# Nanobody design against a Minwuia DUF6898 family protein

Target, a DUF6898 family protein from Minwuia (possibly one domain of it): MSDVYLEYTVMDDMVRVAAIDEATGTEAILIGPVSAGRKALKQAAIQKLEYVLAKQAKAARSDTPRPGYWA

Starting nanobody, numbered sequentially along the chain: QVQLVESGGGLVQAGDSLRLSCAASGRTFSRYFMGWFRQALGKEREFVAVITSSGRSTYYTDSVKGRFTISRDNAKNTVYLQMNSLKPEDTAVYYCARFSSGIIDLDNPGADVDYWGQGTQVTVSS

Backbone model:
Amino acid sequence: MSDVYLEYTVMDDMVRVAAIDEATGTEAILIGPVSAGRKALKQAAIQKLEYVLAKQAKAARSDTPRPGYWA
Amino acid sequence: QVQLVESGGGLVQAGDSLRLSCAASGRTFSRYFMGWFRQALGKEREFVAVITSSGRSTYYTDSVKGRFTISRDNAKNTVYLQMNSLKPEDTAVYYCARFSSGIIDLDNPGADVDYWGQGTQVTVSS
Repeated sequence: MSDVYLEYTVMDDMVRVAAIDEATGTEAILIGPVSAGRKALKQAAIQKLEYVLAKQAKAARSDTPRPGYWA
Repeated sequence: QVQLVESGGGLVQAGDSLRLSCAASGRTFSRYFMGWFRQALGKEREFVAVITSSGRSTYYTDSVKGRFTISRDNAKNTVYLQMNSLKPEDTAVYYCARFSSGIIDLDNPGADVDYWGQGTQVTVSS
């Protein structure tokens, strides 16, 4: 996995967390209570991002032309 | 066991307002984020709004922002959705939802719901 950035937006008793994959710009966005704590929010956001990237990798293998099979 | 019962749906004209209510059973209502989803005929259920357990913070899907307001009254175990400037595309069955305690995945927020209401129909004619 490439470098991952975390963006937090705190609203009174709610926090929005975005985990962003530097290489692809793919984002995973979660919200949760402030009381959940920064560590739990970070872990959940990173886990979600990993899921999304894995799903994208499967789709890309299906749709990507292979260089060795040029017509 | 938690039960969520929606009310306030109906047939209205474009530009009208409606207020939905959701009565929740149980003594732990004030500890949970609550929300509204909707499902139009032939479409997947989609997120509309969420409100924190205290009622102080809210979040909305883009298509309703500025027109809909979620609120709650913890003394009455009730969640509300005030829907203003209604459009035909707002036509759907509206569901009250209680989120499991913790974190909500905004790409799939229905996965974080532990109790659903039975739904109330809102129909907006042009």

No binder here was made or tested; all structures and binding effects are predictions.

Variant 1. L106→M, in CDR3, gave a predicted gain of affinity. The leucine had packed against target strand residues I29 and I31 and made a backbone hydrogen bond with I29. Methionine kept all of this and also reached target L30, probably because its longer, flexible chain could spread further over the nonpolar surface. The edit was kept.

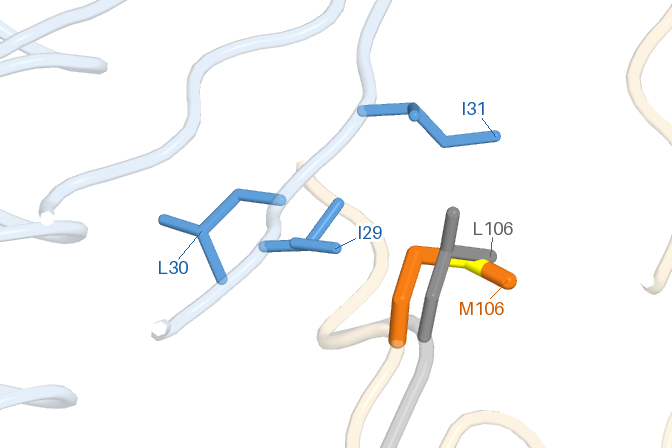
L106→M beside target I29, L30 and I31, with the old side chain gray, the new one orange and target residues blue. Each close-up shows one of several predicted models, with close polar atoms joined by dashes; the text goes by what most predictions agree on, which may be fewer bonds.

Variant 2. F33→W, in CDR1, improved predicted target engagement over the best design so far. Phenylalanine had rested on target G32 and P33, and the larger tryptophan ring extended to M14 and I31 as well. Glycine leaves a flat surface that suits an aromatic ring, and covering the neighboring nonpolar side chains likely added to the benefit. The edit was carried forward.

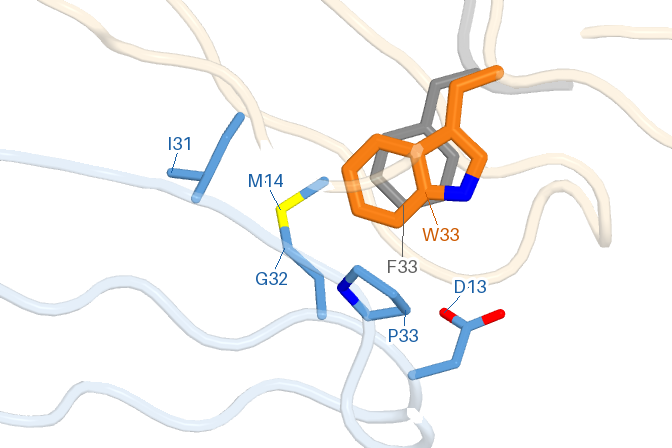
F33→W with target D13, M14, I31, G32 and P33.

Variant 3. T58→V, in CDR2, left predicted binding about the same. Both side chains only grazed target M11 and M14, so trading a hydroxyl for a methyl group had little to act on. T58 stayed.

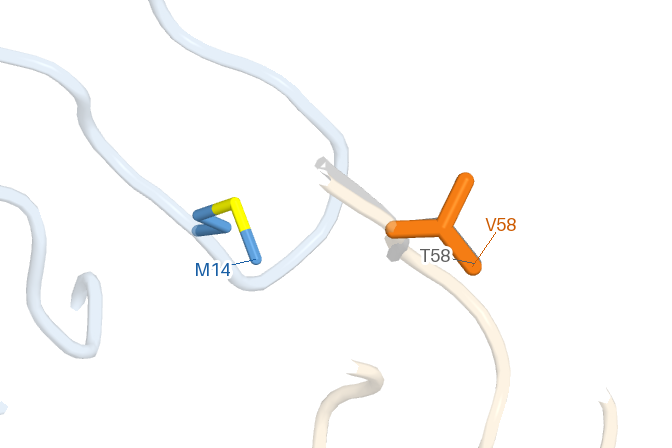
T58→V near target M14.

Variant 4. For V50→Y, in CDR2, the predicted binding outlook was strongly negative, and the complex could no longer be modelled reliably. Valine had made only slight contact with target M14 and I31. A tyrosine ring may have been too large for a space bordered by residues that binder W33 already covered. The edit was dropped.

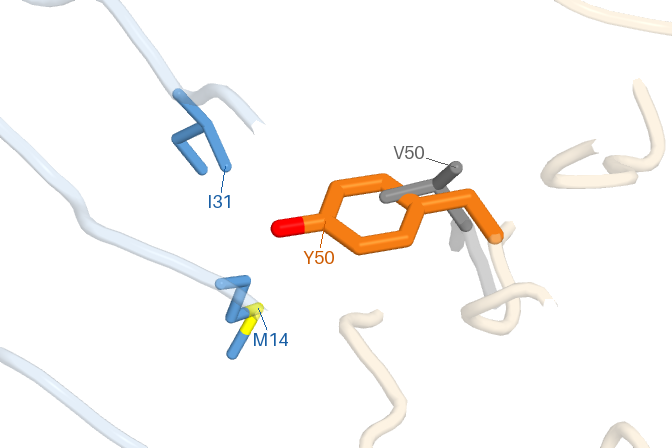
V50→Y with target M14 and I31.

Variant 5. With V50→Y, R56→Y and S57→K together in CDR2, the binder was predicted to be far looser than the best design so far, and had no dependable placement on the target. Binder R56 had formed salt bridges with the target's loop residues D12 and D13, while S57 had hydrogen-bonded to D13 and packed on M14. V50→Y had been as damaging alone, so this discarded variant said little about the other two edits.

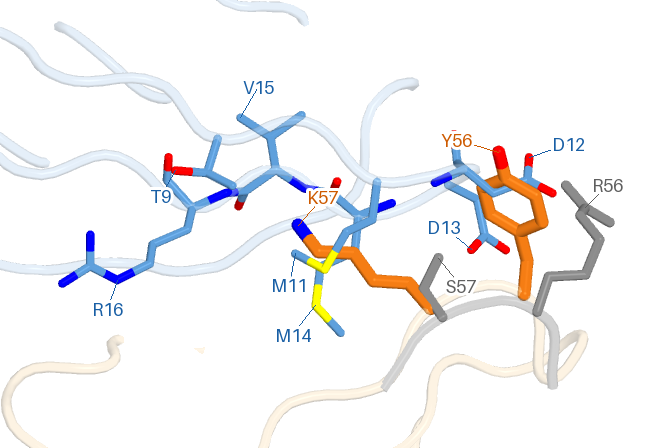
S57→K and R56→Y laid onto the earlier design's pose, with target T9 and M11 through R16.

Variant 6. S57→T brought no clear change in predicted affinity. Serine had hydrogen-bonded to both the side chain and the backbone of target D13. Threonine kept a bond to D13 and the packing on M14, and traded the backbone bond for one with target M11, which it also packed against. The exchange appeared even, and S57 stayed.

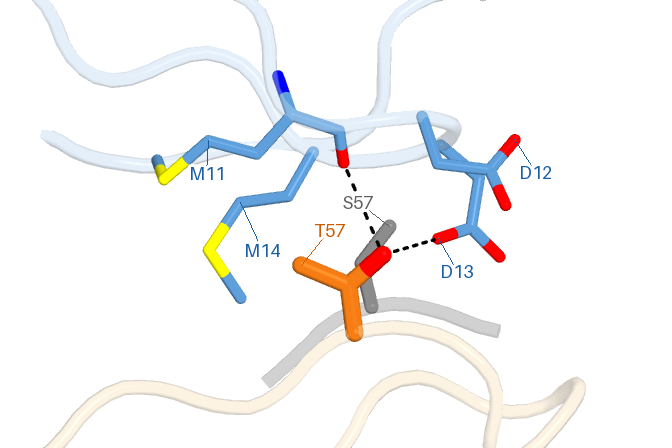
S57→T with target M11, D12, D13 and M14.

Variant 7. S57→R sharply reduced predicted target engagement, leaving no convincing model of the complex. A positive charge might seem suited to target D12 and D13, but serine had sat close against the backbone of that loop. There was probably no room for so long a side chain, and the edit was not kept.

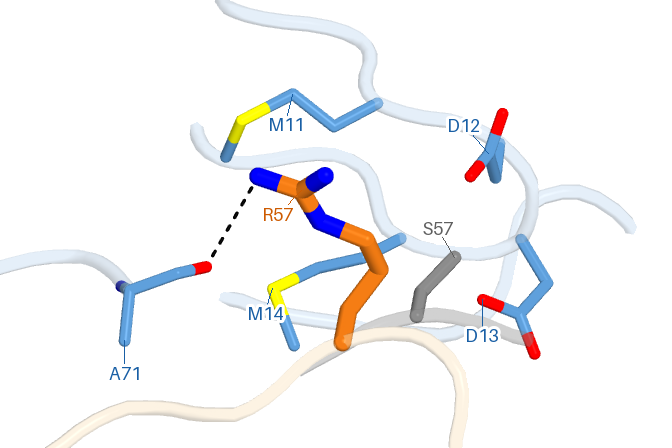
S57→R with target M11 through M14 and A71.

Variant 8. W33→F, S54→A and M106→R together weakened predicted binding greatly, and the binder's position became uncertain. The edits undid the earlier ring enlargement, removed the CDR2 hydroxyl that bonded to target D13, and put a charge where methionine had lain on target I29, L30 and I31. Burying that charge could be costly, but the effects could not be separated. None was kept.

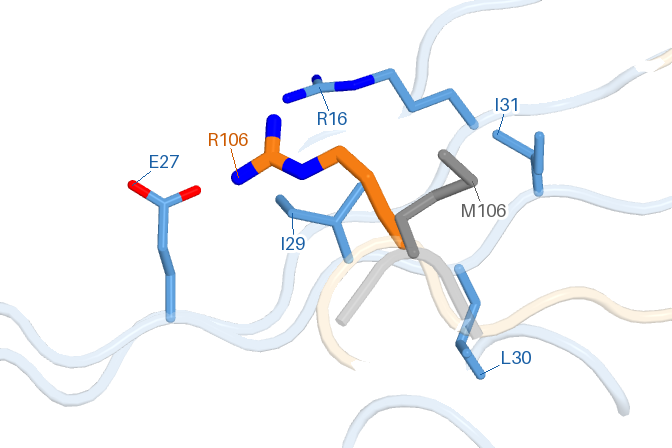
M106→R with target R16, E27, I29, L30 and I31.

Variant 9. For I104→R, in CDR3, the predicted outlook was negative. Isoleucine had packed on target I31 and paired with it backbone to backbone, whereas arginine lay against target W70. Binder I103 took over the backbone bond but lost target L41, and binder D105 lost target L30. This suggested that the loop had shifted to keep the charge off the nonpolar strand. I104 stayed.

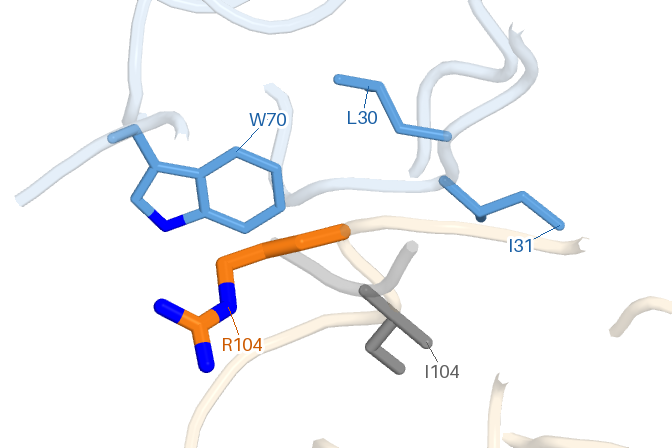
I104→R with target L30, I31 and W70.

Variant 10. R56→N, I103→M and I104→V gave a binder predicted to be much looser than the best design so far. Asparagine replaced the salt bridges to target D12 and D13 with a hydrogen bond to D12. In CDR3, M103 kept target L41 and added the helix residues A40 and A44, but left L30. V104 retained both kinds of contact with target I31. These modest shifts did not explain so large a drop, and the variant was set aside with no single edit to blame.

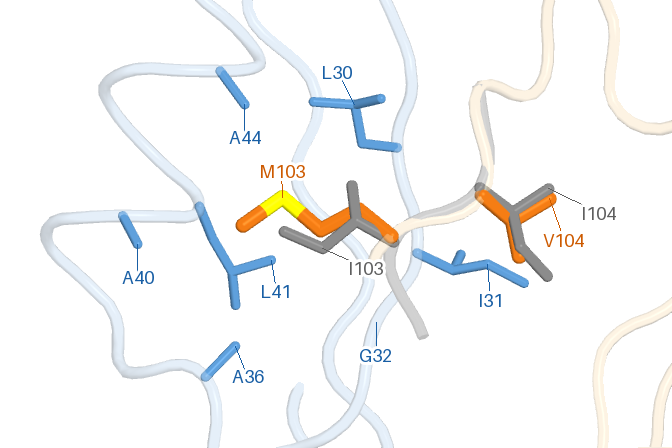
I103→M and I104→V with target L30, I31, G32, A36, A40, L41 and A44.

Variant 11. S57→D left predicted affinity essentially unchanged. In place of serine's bonds, aspartate hydrogen-bonded to the backbone of target D12, D13 and M14, and it packed on M11, D12 and M14. It also brought a negative charge close to both target aspartates, and binder R56 lost its salt bridge with D12. The gains and costs may have cancelled, and S57 stayed.

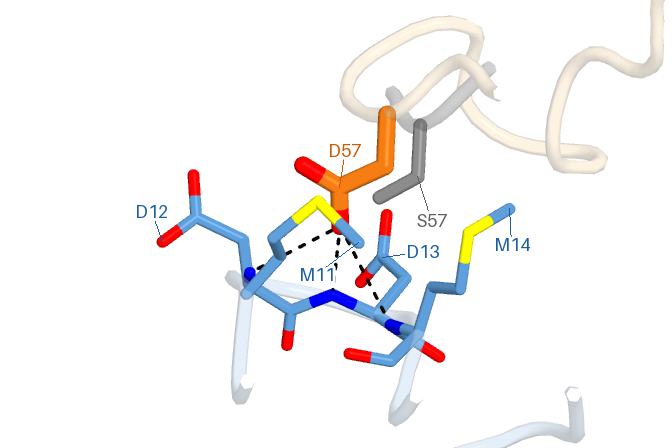
S57→D with target M11, D12, D13 and M14.

Variant 12. D105→W, in CDR3, improved predicted target engagement. Aspartate had touched target L30 and formed a salt bridge with K48. Tryptophan gave up the bridge but spanned strand and helix, packing on target I29, L30, A44, A45 and K48. Covering this largely nonpolar surface, which includes the lysine's hydrocarbon stem, was apparently worth more than the charge pair. The edit was carried forward.

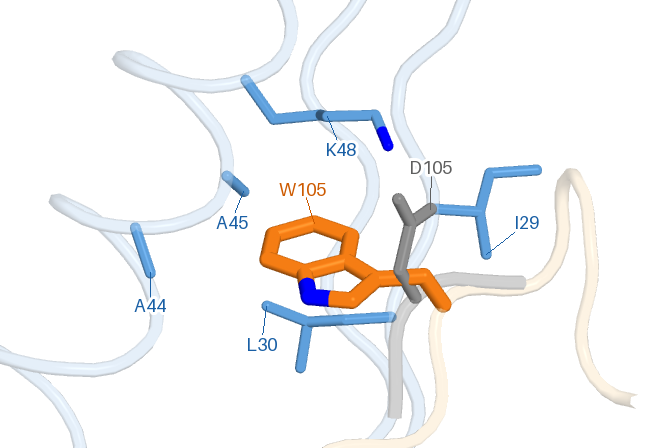
D105→W with target I29, L30, A44, A45 and K48.

Variant 13. Y59→L, S101→G and W105→Y together strengthened predicted binding. In CDR2, leucine kept tyrosine's packing on target M14 and I31 but lost its packing and hydrogen bond with R16. CDR3 position 101 had no lasting target contact before or after. Y105 covered only target L30 and K48, less than tryptophan had, while binder M106 picked up its intermittent contact with L30 again. The contacts did not account for the gain, and no edit could be credited alone. All three were kept.

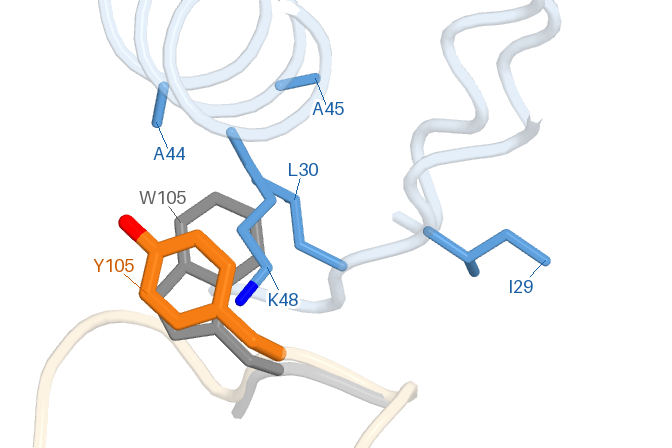
W105→Y with target I29, L30, A44, A45 and K48.

Variant 14. For I104→M, the predicted outlook was negative. Methionine preserved the backbone bond and the packing with target I31, though binder M106 lost target L30. Isoleucine's branched shape may hold this stretch of CDR3 against the strand better than an unbranched chain does. I104 stayed.

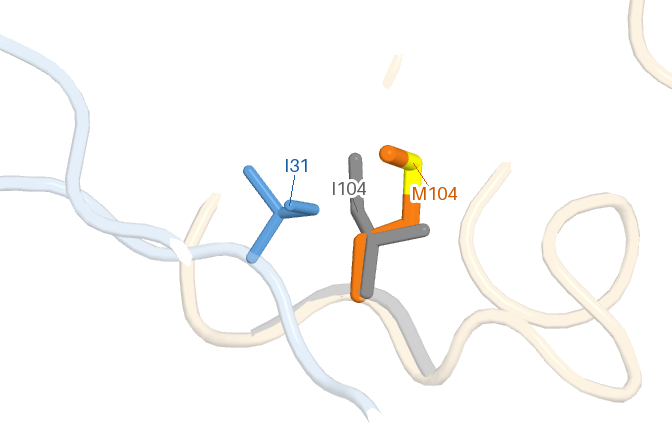
I104→M beside target I31.

Variant 15. With R56→S, the binder was predicted to be on par with the best design so far. Hydrogen bonds to target D12 and D13 replaced arginine's salt bridges, and binder S57 gained a bond to the D12 backbone. Neutral polar contacts seemed to serve as well as a charge here, but R56 stayed.

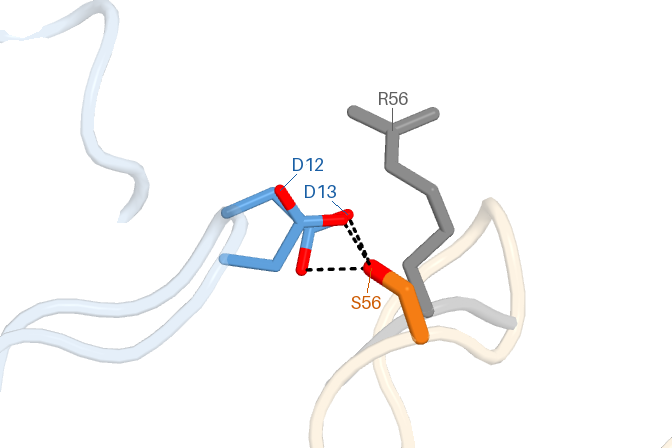
R56→S with target D12 and D13.

Variant 16. S57→G produced no real change in predicted affinity. Serine's bonds to target M11 and D13 and its packing on M14 gave way to one bond from the glycine backbone to D13, and binder R56 stopped packing on D13. Small size appeared to matter more here than any particular contact. S57 stayed.

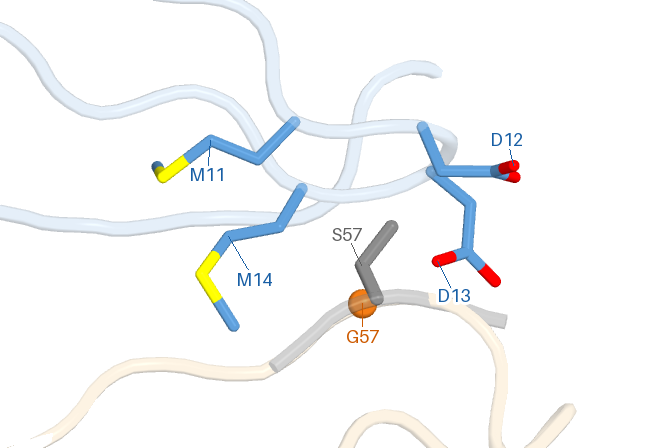
S57→G with target M11, D12, D13 and M14.

Variant 17. T58→D left predicted target engagement comparable to that of the best design so far. Like threonine and valine, aspartate only brushed target M11 and M14, which probably explained why even a charge made no difference. The edit was not adopted.

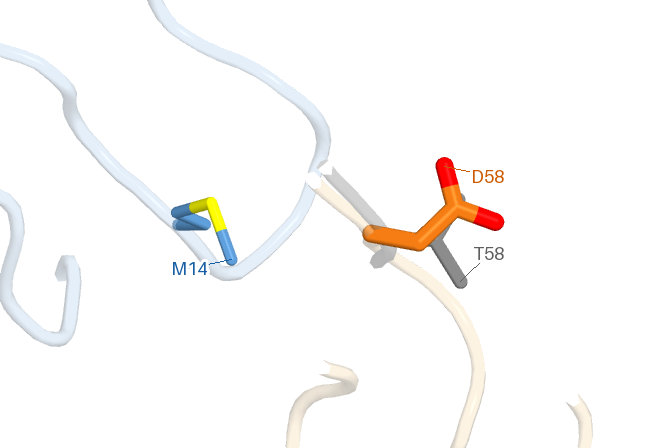
T58→D near target M14.

Variant 18. R56→F preserved predicted binding. Phenylalanine packed on target D12 alone and made no salt bridges, while binder S57 again gained a bond to the D12 backbone. Together with variant 15, this suggested that arginine's charge contributed little overall. R56 stayed.

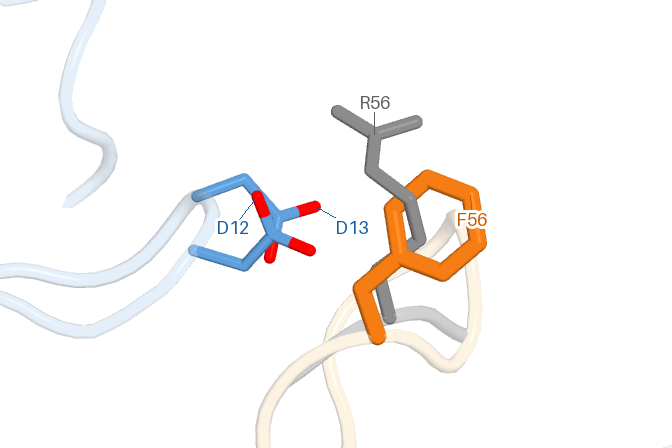
R56→F with target D12 and D13.

Variant 19. For W33→H, the predicted outlook was strongly negative. Tryptophan had covered target M14, I31, G32 and P33, whereas the smaller, more polar histidine held no consistent contact. Binder L59 also lost target M14 and binder M106 lost L30, although S57 gained a bond to the D12 backbone. The large ring seemed to support the packing around it, and W33 stayed.

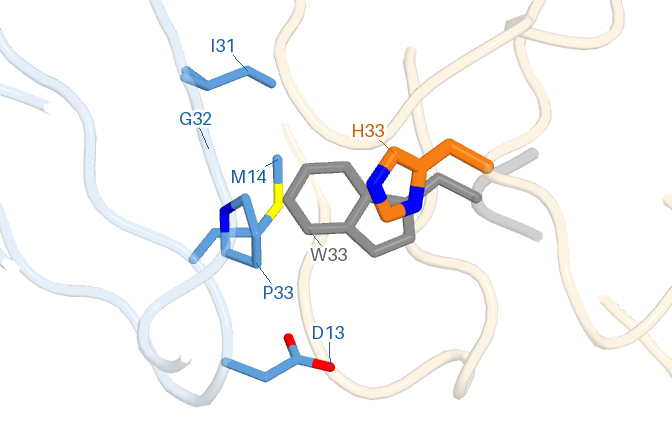
W33→H with target D13, M14, I31, G32 and P33.

The best design overall was variant 13, which differed from the start by F33→W, Y59→L, S101→G, D105→Y and L106→M. It was predicted to bind far better than the starting nanobody, and its interface was modelled with confidence.

Final sequence: QVQLVESGGGLVQAGDSLRLSCAASGRTFSRYWMGWFRQALGKEREFVAVITSSGRSTLYTDSVKGRFTISRDNAKNTVYLQMNSLKPEDTAVYYCARFSGGIIYMDNPGADVDYWGQGTQVTVSS

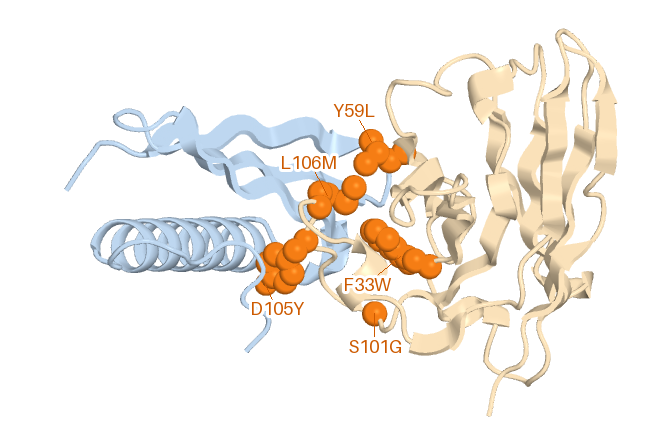
The whole final complex, with the target pale blue, the binder pale orange and side chains that differ from the start as orange spheres.

Against this target, the predictions favored nonpolar coverage of M14 and the I29–P33 strand. That meant a large aromatic at binder position 33, with tryptophan the best tried, and L59 alongside it on target M14 and I31. In CDR3, I104 and M106 paired with the strand through their backbones and packed on it with their side chains, while I103 bridged target L30 and L41. An aromatic at binder position 105 was favored over aspartate for covering target L30 and K48, and in the final model binder D107 supplied a salt bridge to K48.

At the target's acidic D12–D13 loop, the modelled binder offered hydrogen bonds from T52, S54 and S57. Position 57 tolerated small or short side chains, while 56 and 58 accepted varied chemistry without predicted gain. The predictions argued against tyrosine at binder position 50, arginine at 57, histidine at 33, and replacing I104 with either arginine or methionine.